The target is thioredoxin from Pontimonas.

Target sequence: MPVTITLIGKPGCHLCDDARAVIAEVADDALDVEFDEVSLDDNPLWSELYGELIPVVLVNGKELAHWRVDKKELSHAVNTALAEAS

Starting nanobody, numbered sequentially along its chain: EVQLVESGGGLVQAGGSLRLSCAASGFEDGFAIHYWYRQAPGKEREWVAAISSYGRPRYADSVKGRFTISRDNSKNTVYLQMNSLKPEDTAVYYCNVEELISIGGLYSYWGQGTQVTVSS

Folding the sequences together gives this model.
């Protein structure tokens, strides 16, 4: 089963751009990783309640980090999830 | 499957207080918003309050300053403390969860509701 990395963010968010770059590096290193992005702009109350925490990075639906994501931490979480799926 | 069960409703005189609870099961600790809605007879369901997984709350103008939403993550339970109740607060109160899942979905789950009746 593939591991899904989800970025919760919004357009025009420079921290989201930084997180997106880290996710791309991790996803390029693995075969069974999918990347999904959700924008809070489509959900006004979500924007109001979670807007100060974006970007949020989830691995298989569980929050790993917000604001900034460390590549080593993300790689570890993804690899752990891949091992559990095998 | 996610199940939401409300409790704590009842009959109370104006000026009184009630505390509603919404216990969730089958709900994984995730990225979600918990809501309270209410519906009076003959009216559309209206939003009352919301709280994020991190405890950040929001309220409808009609209840701001009187109602407090809170959560206890160890019990997977969300509360609505209702103070200074008015007859206009009489309604069936529903809890609702919107959950963001890992495959691009926003899913919504509803409880069956609990009656709150405020007499003058």
């Amino acid at each position: 089963m593939p591991v899904t990395i989800t970025l919760i963010g919004k357009p025009g968010c420079h921290l989201c751009d930084d997180a997106r770059a880290v996710i791309a590096e991790v996803a390029d290193d693995a075969l069974d990783v999918e990347f999904d992005e959700v924008s809070l702009d489509d959900n006004p109350l979500w924007s109001e309640l979670y807007g100060e925490l974006i970007p949020v990075v989830l691995v298989n639906g569980k929050e790993l980090a917000h604001w900034r994501v460390d590549k080593k931490e993300l790689s570890h979480a993804v690899n752990t999830a891949l091992a559990e799926a095998s | 499957e996610v199940q939401l069960v409300e409790s704590g409703g009842g009959l109370v005189q104006a000026g009184g207080s009630l505390r509603l609870s919404c216990a969730a099961s089958g709900f994984e600790d995730g990225f979600a918003i918990h809501y309270w809605y209410r519906q009076a007879p003959g009216k559309e369901r209206e939003w009352v309050a919301a709280i994020s997984s991190y405890g950040r709350p929001r309220y409808a103008d009609s209840v701001k300053g009187r109602f407090t939403i809170s959560r206890d993550n160890s019990k997977n339970t969300v509360y609505l403390q209702m103070n200074s109740l008015k007859p206009e607060d009489t309604a069936v109160y529903y809890c609702n969860v919107e959950e963001l899942i890992s495959i691009g979905g926003l899913y919504s789950y509803w409880g069956q509701g609990t009656q709150v009746t405020v007499s003058s």

Every structure we look at is computed, and so is every gain, loss or tie in binding; none is measured.

## Round 1: Position 52

We begin in the nanobody's CDR2 with Ser52 to Lys, and predicted affinity falls. The serine rests against the target's Tyr50, on a helix. With lysine, the model finds no reliable placement, so we can only infer that a long, charged side chain fits poorly here. The starting design remains the running best.

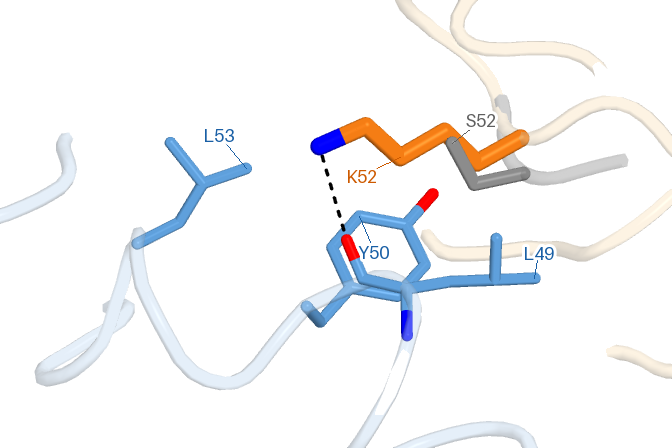
Ser52 to Lys, with the old side chain in gray, the new one in orange, and the target's Leu49, Tyr50 and Leu53 in blue. Each close-up shows one of several predicted models, with close polar atoms joined by dashes; the text counts only contacts that most of the models share.

## Round 2: Position 100

In CDR3, Leu100 to Thr leaves predicted binding unchanged. Leucine lies against a hydrophobic patch formed by the target's Ile8, Val38 and Trp46, which the smaller threonine only grazes. Close packing here seems dispensable, but we keep leucine.

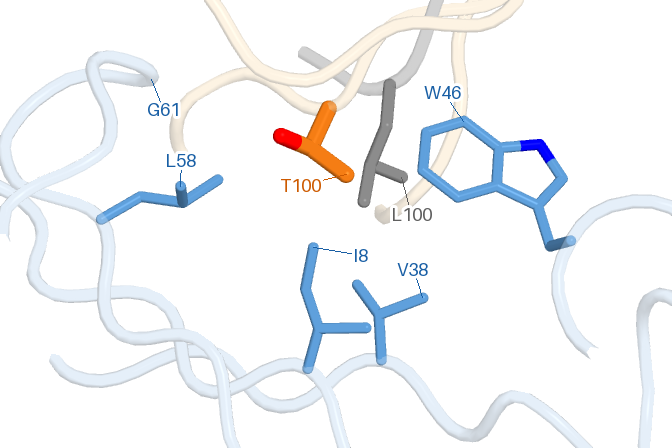
Leu100 to Thr, shown with the target's Ile8, Val38, Trp46, Leu58 and Gly61.

## Round 3: Positions 52 and 103

Now we combine Ser52 to Asn with Ile103 to Ala, and the modelled interaction gets stronger. Asparagine keeps the contact with the target's Tyr50, reaches Leu49 and hydrogen-bonds to its backbone. In CDR3, isoleucine only brushed the target's Asp36, whereas alanine makes a backbone hydrogen bond to it. The framework's Trp47 also meets the target's Leu45.

Either new hydrogen bond could help, and we cannot divide the credit. Both substitutions enter the running best.

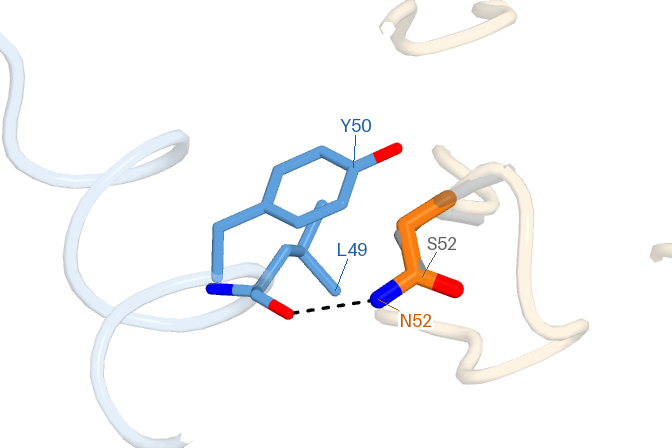
Ser52 to Asn, beside the target's Leu49 and Tyr50.

## Round 4: Position 56

With Arg56 to Met in CDR2, the design scores level with the running best. Arginine leans on the target's Leu49 and forms a salt bridge with Glu52, while methionine just skims Leu49 and Leu53. The salt bridge apparently adds little, as is common when water competes for the charges. Arginine stays.

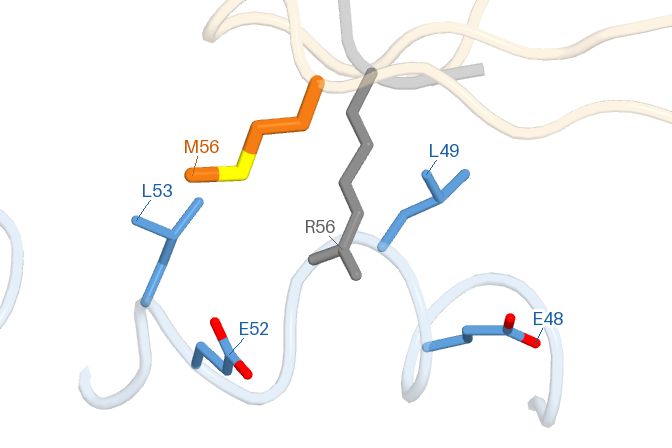
Arg56 to Met, with the target's Glu48, Leu49, Glu52 and Leu53.

## Round 5: Positions 31 and 102

Phe31 to Ser, together with Ser102 to Met, is expected to give a much weaker binder. The phenylalanine, in CDR1, nestles among the target's Ile8, Trp46, Tyr50, Val56 and Leu58, while Ser102, in CDR3, touches Thr4. The variant has no dependable modelled arrangement. Losing a ring from such a hydrophobic site is the likelier cause, though the pairing leaves that open. We keep neither.

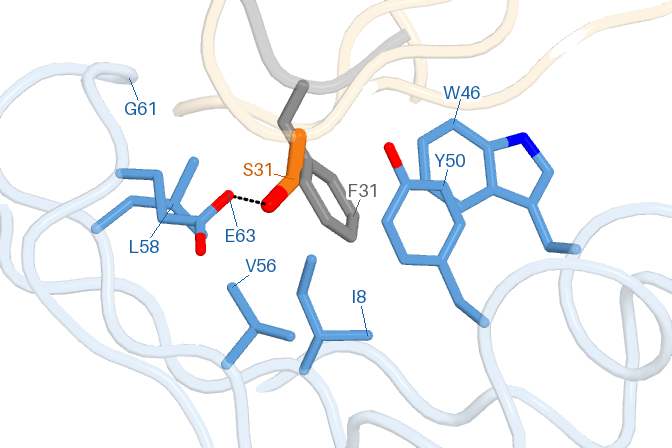
Phe31 to Ser, among target residues including Ile8, Trp46, Tyr50, Val56 and Leu58.

## Round 6: Positions 56 and 102

Next come Arg56 to Ile and Ser102 to Thr, and predicted affinity holds steady. Isoleucine gives up the salt bridge to the target's Glu52, again at no evident cost. Threonine keeps serine's contact with the target's Thr4 and adds Asn60. Elsewhere, the nanobody's Tyr54 gains a hydrogen bond to the target's His66, and its Arg58 leaves the target's Leu45. The running best stands.

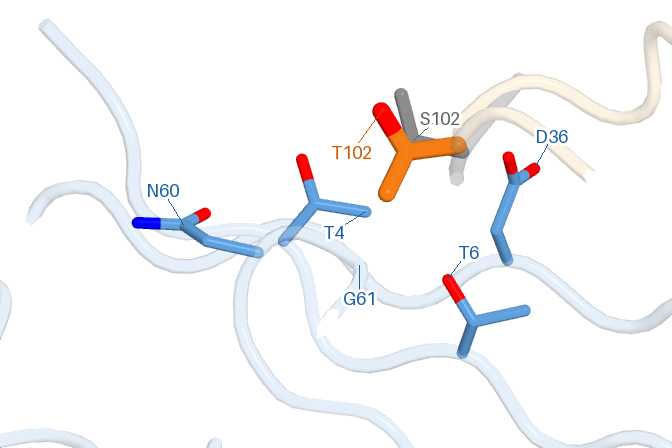
Ser102 to Thr, near the target's Thr4, Thr6, Asp36, Asn60 and Gly61.

## Round 7: Position 53

Ser53 to Pro, in CDR2, sharply reduces predicted binding. Serine hydrogen-bonds to the target's Tyr50 through both backbone and side chain. Proline has neither a hydroxyl nor a backbone NH, and it constrains the loop. Any of these could matter, since the variant's placement is too uncertain to interpret. We retain serine.

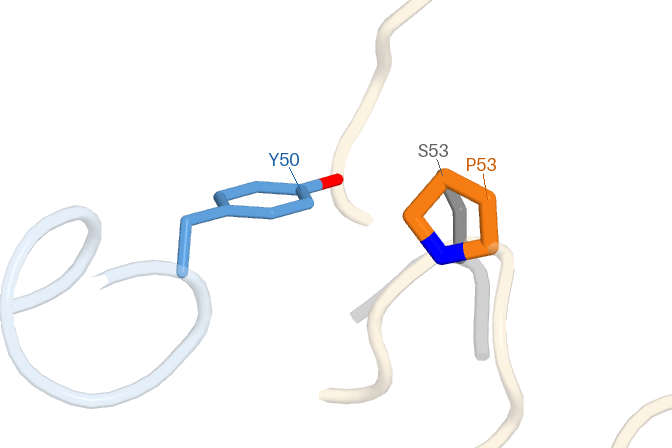
Ser53 to Pro, next to the target's Tyr50.

## Round 8: Positions 52 and 106

Pairing Asn52 to Gly with Leu106 to Met weakens the modelled interaction. Glycine loses the hydrogen bond to the backbone of the target's Leu49 and hardly reaches Leu49 or Tyr50. In CDR3, methionine preserves leucine's contact with the target's Trp46 and adds Asn43. That points toward the glycine as the cause, without isolating it. Both are dropped.

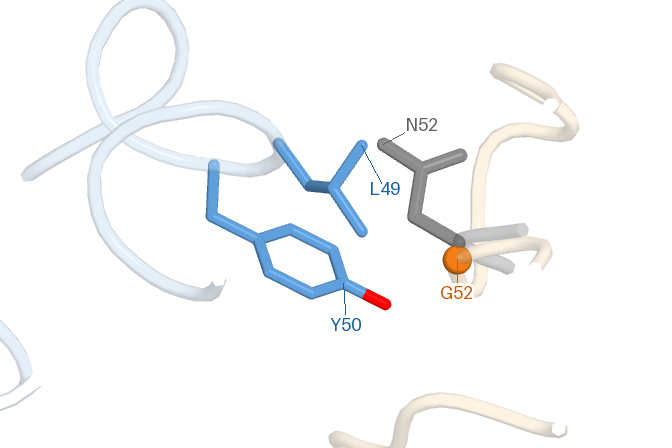
Asn52 to Gly, alongside the target's Leu49 and Tyr50.

## Round 9: Positions 53 and 106

Here we make Ser53 to Glu and Leu106 to Gly, and predicted affinity falls. Glutamate still hydrogen-bonds to the target's Tyr50, but the backbone bond is gone. Glycine loses leucine's hold on the target's Trp46. The nanobody's Phe31 also comes away from Trp46, and its Leu100 from the target's Ile8 and Val38. The hydrophobic contacts seem to loosen broadly, and either substitution could be responsible, so neither goes forward.

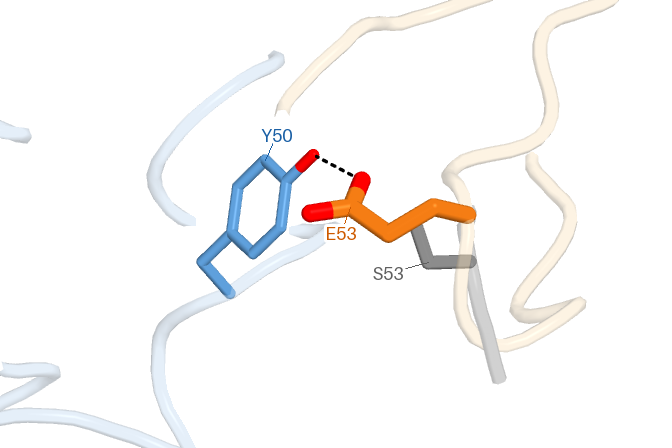
Ser53 to Glu, drawn with the target's Tyr50.

## Round 10: Positions 53 and 100

For Ser53 to Ala with Leu100 to Tyr, predicted binding is essentially unchanged. Alanine lacks serine's hydroxyl but keeps the backbone hydrogen bond to the target's Tyr50. Both proline and glutamate failed to show that bond, so the backbone may be what counts at position 53. Tyrosine covers the target's Ile8, Val38 and Trp46, just as leucine does. The running best remains as it is.

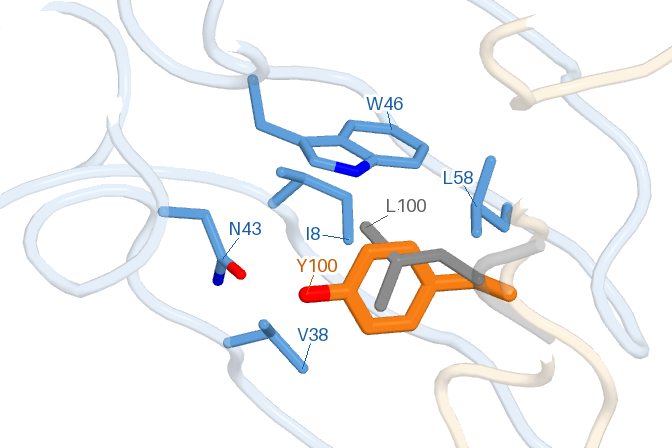
Leu100 to Tyr, with the target's Ile8, Val38, Asn43, Trp46 and Leu58.

## Round 11: Position 52

With Asn52 to Ile alone, we get what is expected to be a weaker binder. Isoleucine's side chain cannot replace the hydrogen bond to the backbone of the target's Leu49, and its branching may crowd the site. No trustworthy complex emerges to check this, but the variants so far suggest a preference for compact, polar side chains. Asparagine stays.

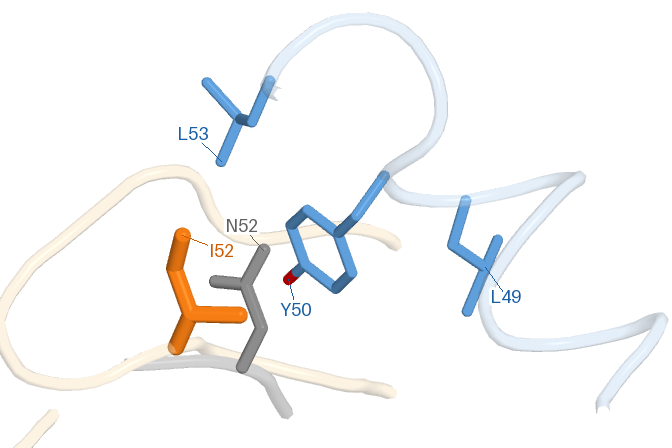
Asn52 to Ile, by the target's Leu49, Tyr50 and Leu53.

## Round 12: Position 56

Arg56 to Ala makes no real difference to predicted affinity. The salt bridge to the target's Glu52 disappears, and only a faint contact with Leu49 remains. Together with methionine and isoleucine, alanine suggests that neither charge nor length matters much here. We carry on with arginine.

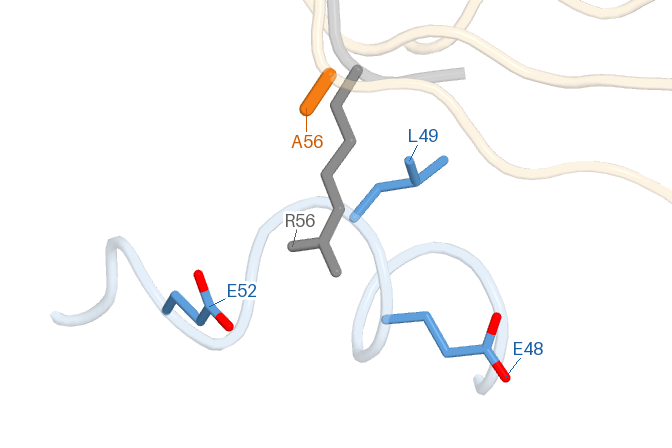
Arg56 to Ala, facing the target's Glu48, Leu49 and Glu52.

## Round 13: Position 31

We turn to Phe31 to Arg, which scores far below the running best. An aromatic ring surrounded by the target's Ile8, Trp46, Tyr50, Val56 and Leu58 becomes a charged group that is costly to bury. The model cannot settle on a complex. This time the substitution stands alone, so the loss belongs to position 31, and we keep phenylalanine.

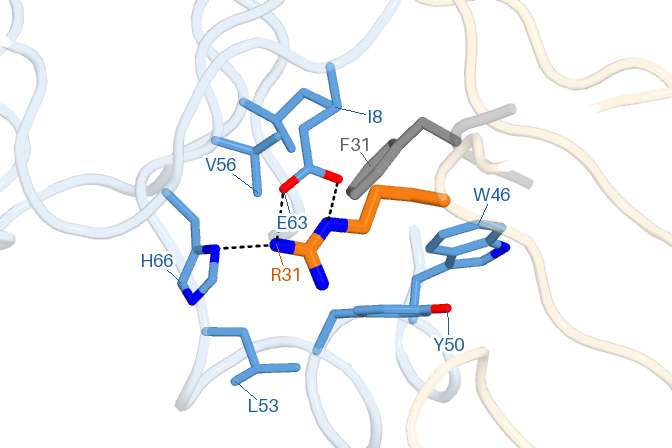
Phe31 to Arg, amid target residues including Ile8, Trp46, Tyr50 and Val56.

## Round 14: Position 98

After Glu98 to Phe in CDR3, the modelled interaction gets much weaker. Glutamate hydrogen-bonds to the target's Trp46, presumably at the indole NH. Phenylalanine cannot accept that bond and adds bulk. With no credible placement for the variant, we cannot say which matters more. Glutamate is retained.

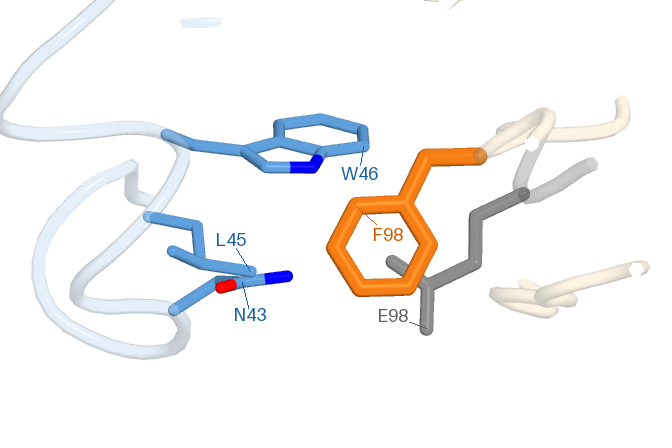
Glu98 to Phe, close to the target's Asn43, Leu45 and Trp46.

## Round 15: Positions 57 and 103

Pro57 to Tyr and Ala103 to Met together leave predicted binding about where it was. In CDR2, tyrosine only brushes the target's Leu49, as proline did, though the nanobody's Arg56 and Arg58 lose their contacts with that leucine. Methionine keeps the backbone hydrogen bond to the target's Asp36, which evidently does not require alanine. We adopt neither.

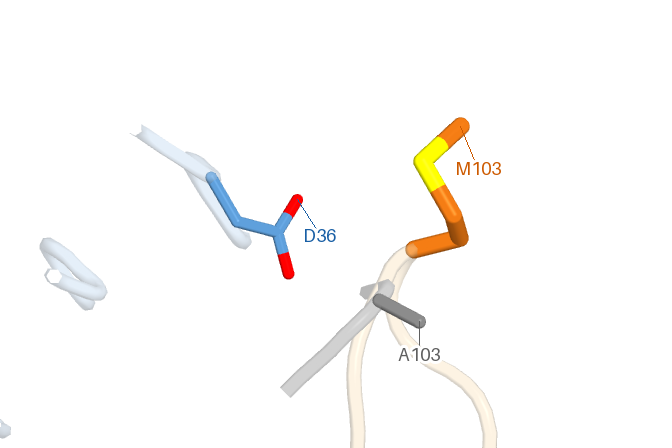
Ala103 to Met, beside the target's Asp36.

## Round 16: Positions 58 and 102

We try Arg58 to Glu with Ser102 to Leu, and predicted affinity neither rises nor falls appreciably. In CDR2, a salt bridge to the target's Glu48 gives way to neighboring negative charges. However, the nanobody's Arg56 now pairs with Glu48, which may compensate. Leucine keeps the contact with the target's Thr4 and extends to Asn60. Nothing is carried forward.

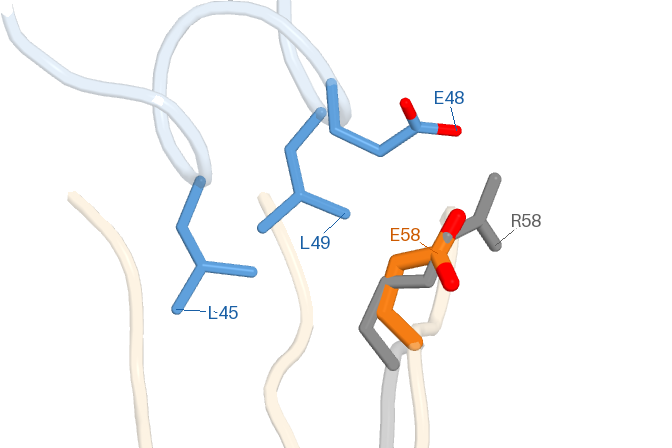
Arg58 to Glu, with the target's Leu45, Glu48 and Leu49.

## Round 17: Positions 31 and 32

Making Phe31 to Ile and Ala32 to Ser in CDR1 reduces predicted binding. Isoleucine still reaches the target's Ile8, Trp46, Tyr50 and Val56, but trades Leu58 for Glu63. Serine preserves alanine's backbone hydrogen bond to the target's Tyr50. The nanobody's Trp47 and Arg58 both lose the target's Leu45. Isoleucine may fill the site less well than a flat ring, although the serine could also contribute. Both are set aside.

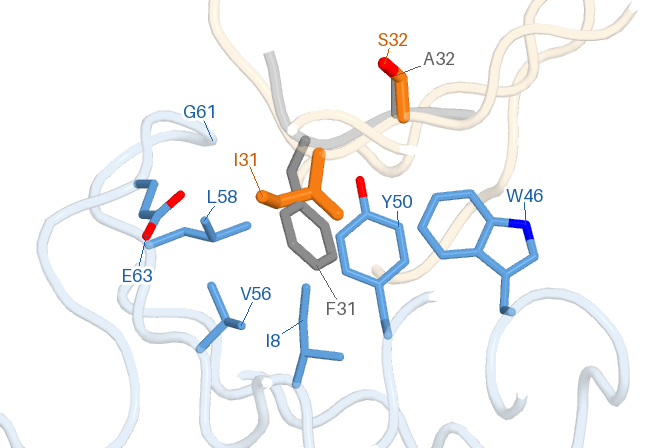
Phe31 to Ile and Ala32 to Ser, with target residues including Ile8, Trp46, Tyr50, Val56, Leu58 and Glu63.

## Round 18: Position 106

With Leu106 to Arg, predicted affinity rises sharply. Leucine sat against the target's Trp46, yet arginine only grazes Trp46 and Asn43, so its own contacts do not explain the gain. Elsewhere, the nanobody's Glu98 now nestles against Trp46, and its Tyr54 meets and hydrogen-bonds to the target's His66.

The interface may have settled differently, though that His66 bond also appeared in round 6 without a gain. Arginine's charge might also suit this acidic target, but no salt bridge appears for it. Arg106 joins the running best.

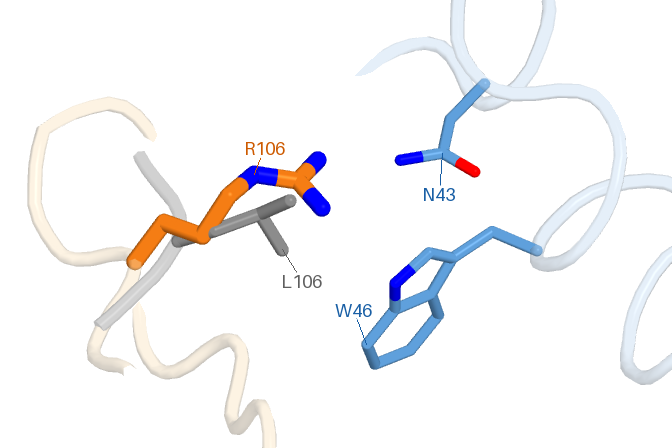
Leu106 to Arg, near the target's Asn43 and Trp46.

## Round 19: Position 102

On this background, Ser102 to Thr greatly weakens the modelled interaction. Serine lightly touches the target's Thr6, Asp36 and Val38, whereas threonine lies against Thr4 and Asn60. The nanobody's Ile101 loses the target's Gly61, and its Arg106 moves onto the target's Trp46, suggesting that CDR3 shifts.

The same substitution was part of a neutral pair in round 6, so its effect seems to depend on the surrounding sequence. We keep serine.

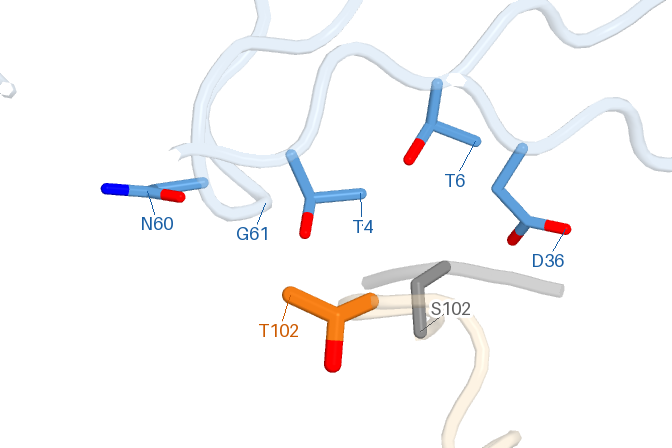
Ser102 to Thr in the Arg106 design, with the target's Thr4, Thr6, Asp36, Asn60 and Gly61.

## The design and its target

The best design overall comes from round 18 and carries Ser52 to Asn, Ile103 to Ala and Leu106 to Arg. It is expected to be a much stronger binder than the starting nanobody, with moderate confidence in the modelled interface.

Final sequence: EVQLVESGGGLVQAGGSLRLSCAASGFEDGFAIHYWYRQAPGKEREWVAAINSYGRPRYADSVKGRFTISRDNSKNTVYLQMNSLKPEDTAVYYCNVEELISAGGRYSYWGQGTQVTVSS

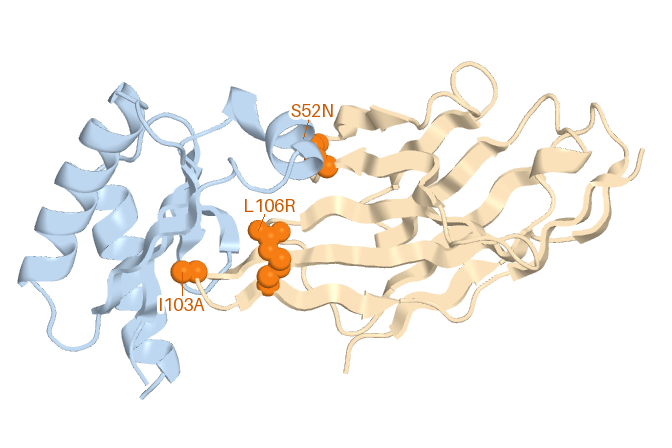
The final complex, with the target in pale blue, the nanobody in pale orange, and side chains that differ from the start as orange spheres.

So what does this target want? The predictions favor a binder built around the target's Trp46 and Tyr50 and the neighboring hydrophobic strand residues. On the nanobody, that means phenylalanine at 31 to fill the hydrophobic site and glutamate at 98 to hydrogen-bond to Trp46. It also means a compact, polar residue at 52, with asparagine reaching the backbone of the target's Leu49, and serine or alanine at 53 to preserve the backbone bond to Tyr50.

In CDR3, the predictions favor arginine at 106, for reasons that remain unclear, accompanied by serine at 102. Positions 56, 57, 58, 100 and 103 appear more forgiving, although several were varied only in pairs.

The choices they disfavor are arginine and probably smaller side chains at 31, lysine or isoleucine at 52, proline at 53, phenylalanine at 98, and threonine at 102 once Arg106 is present.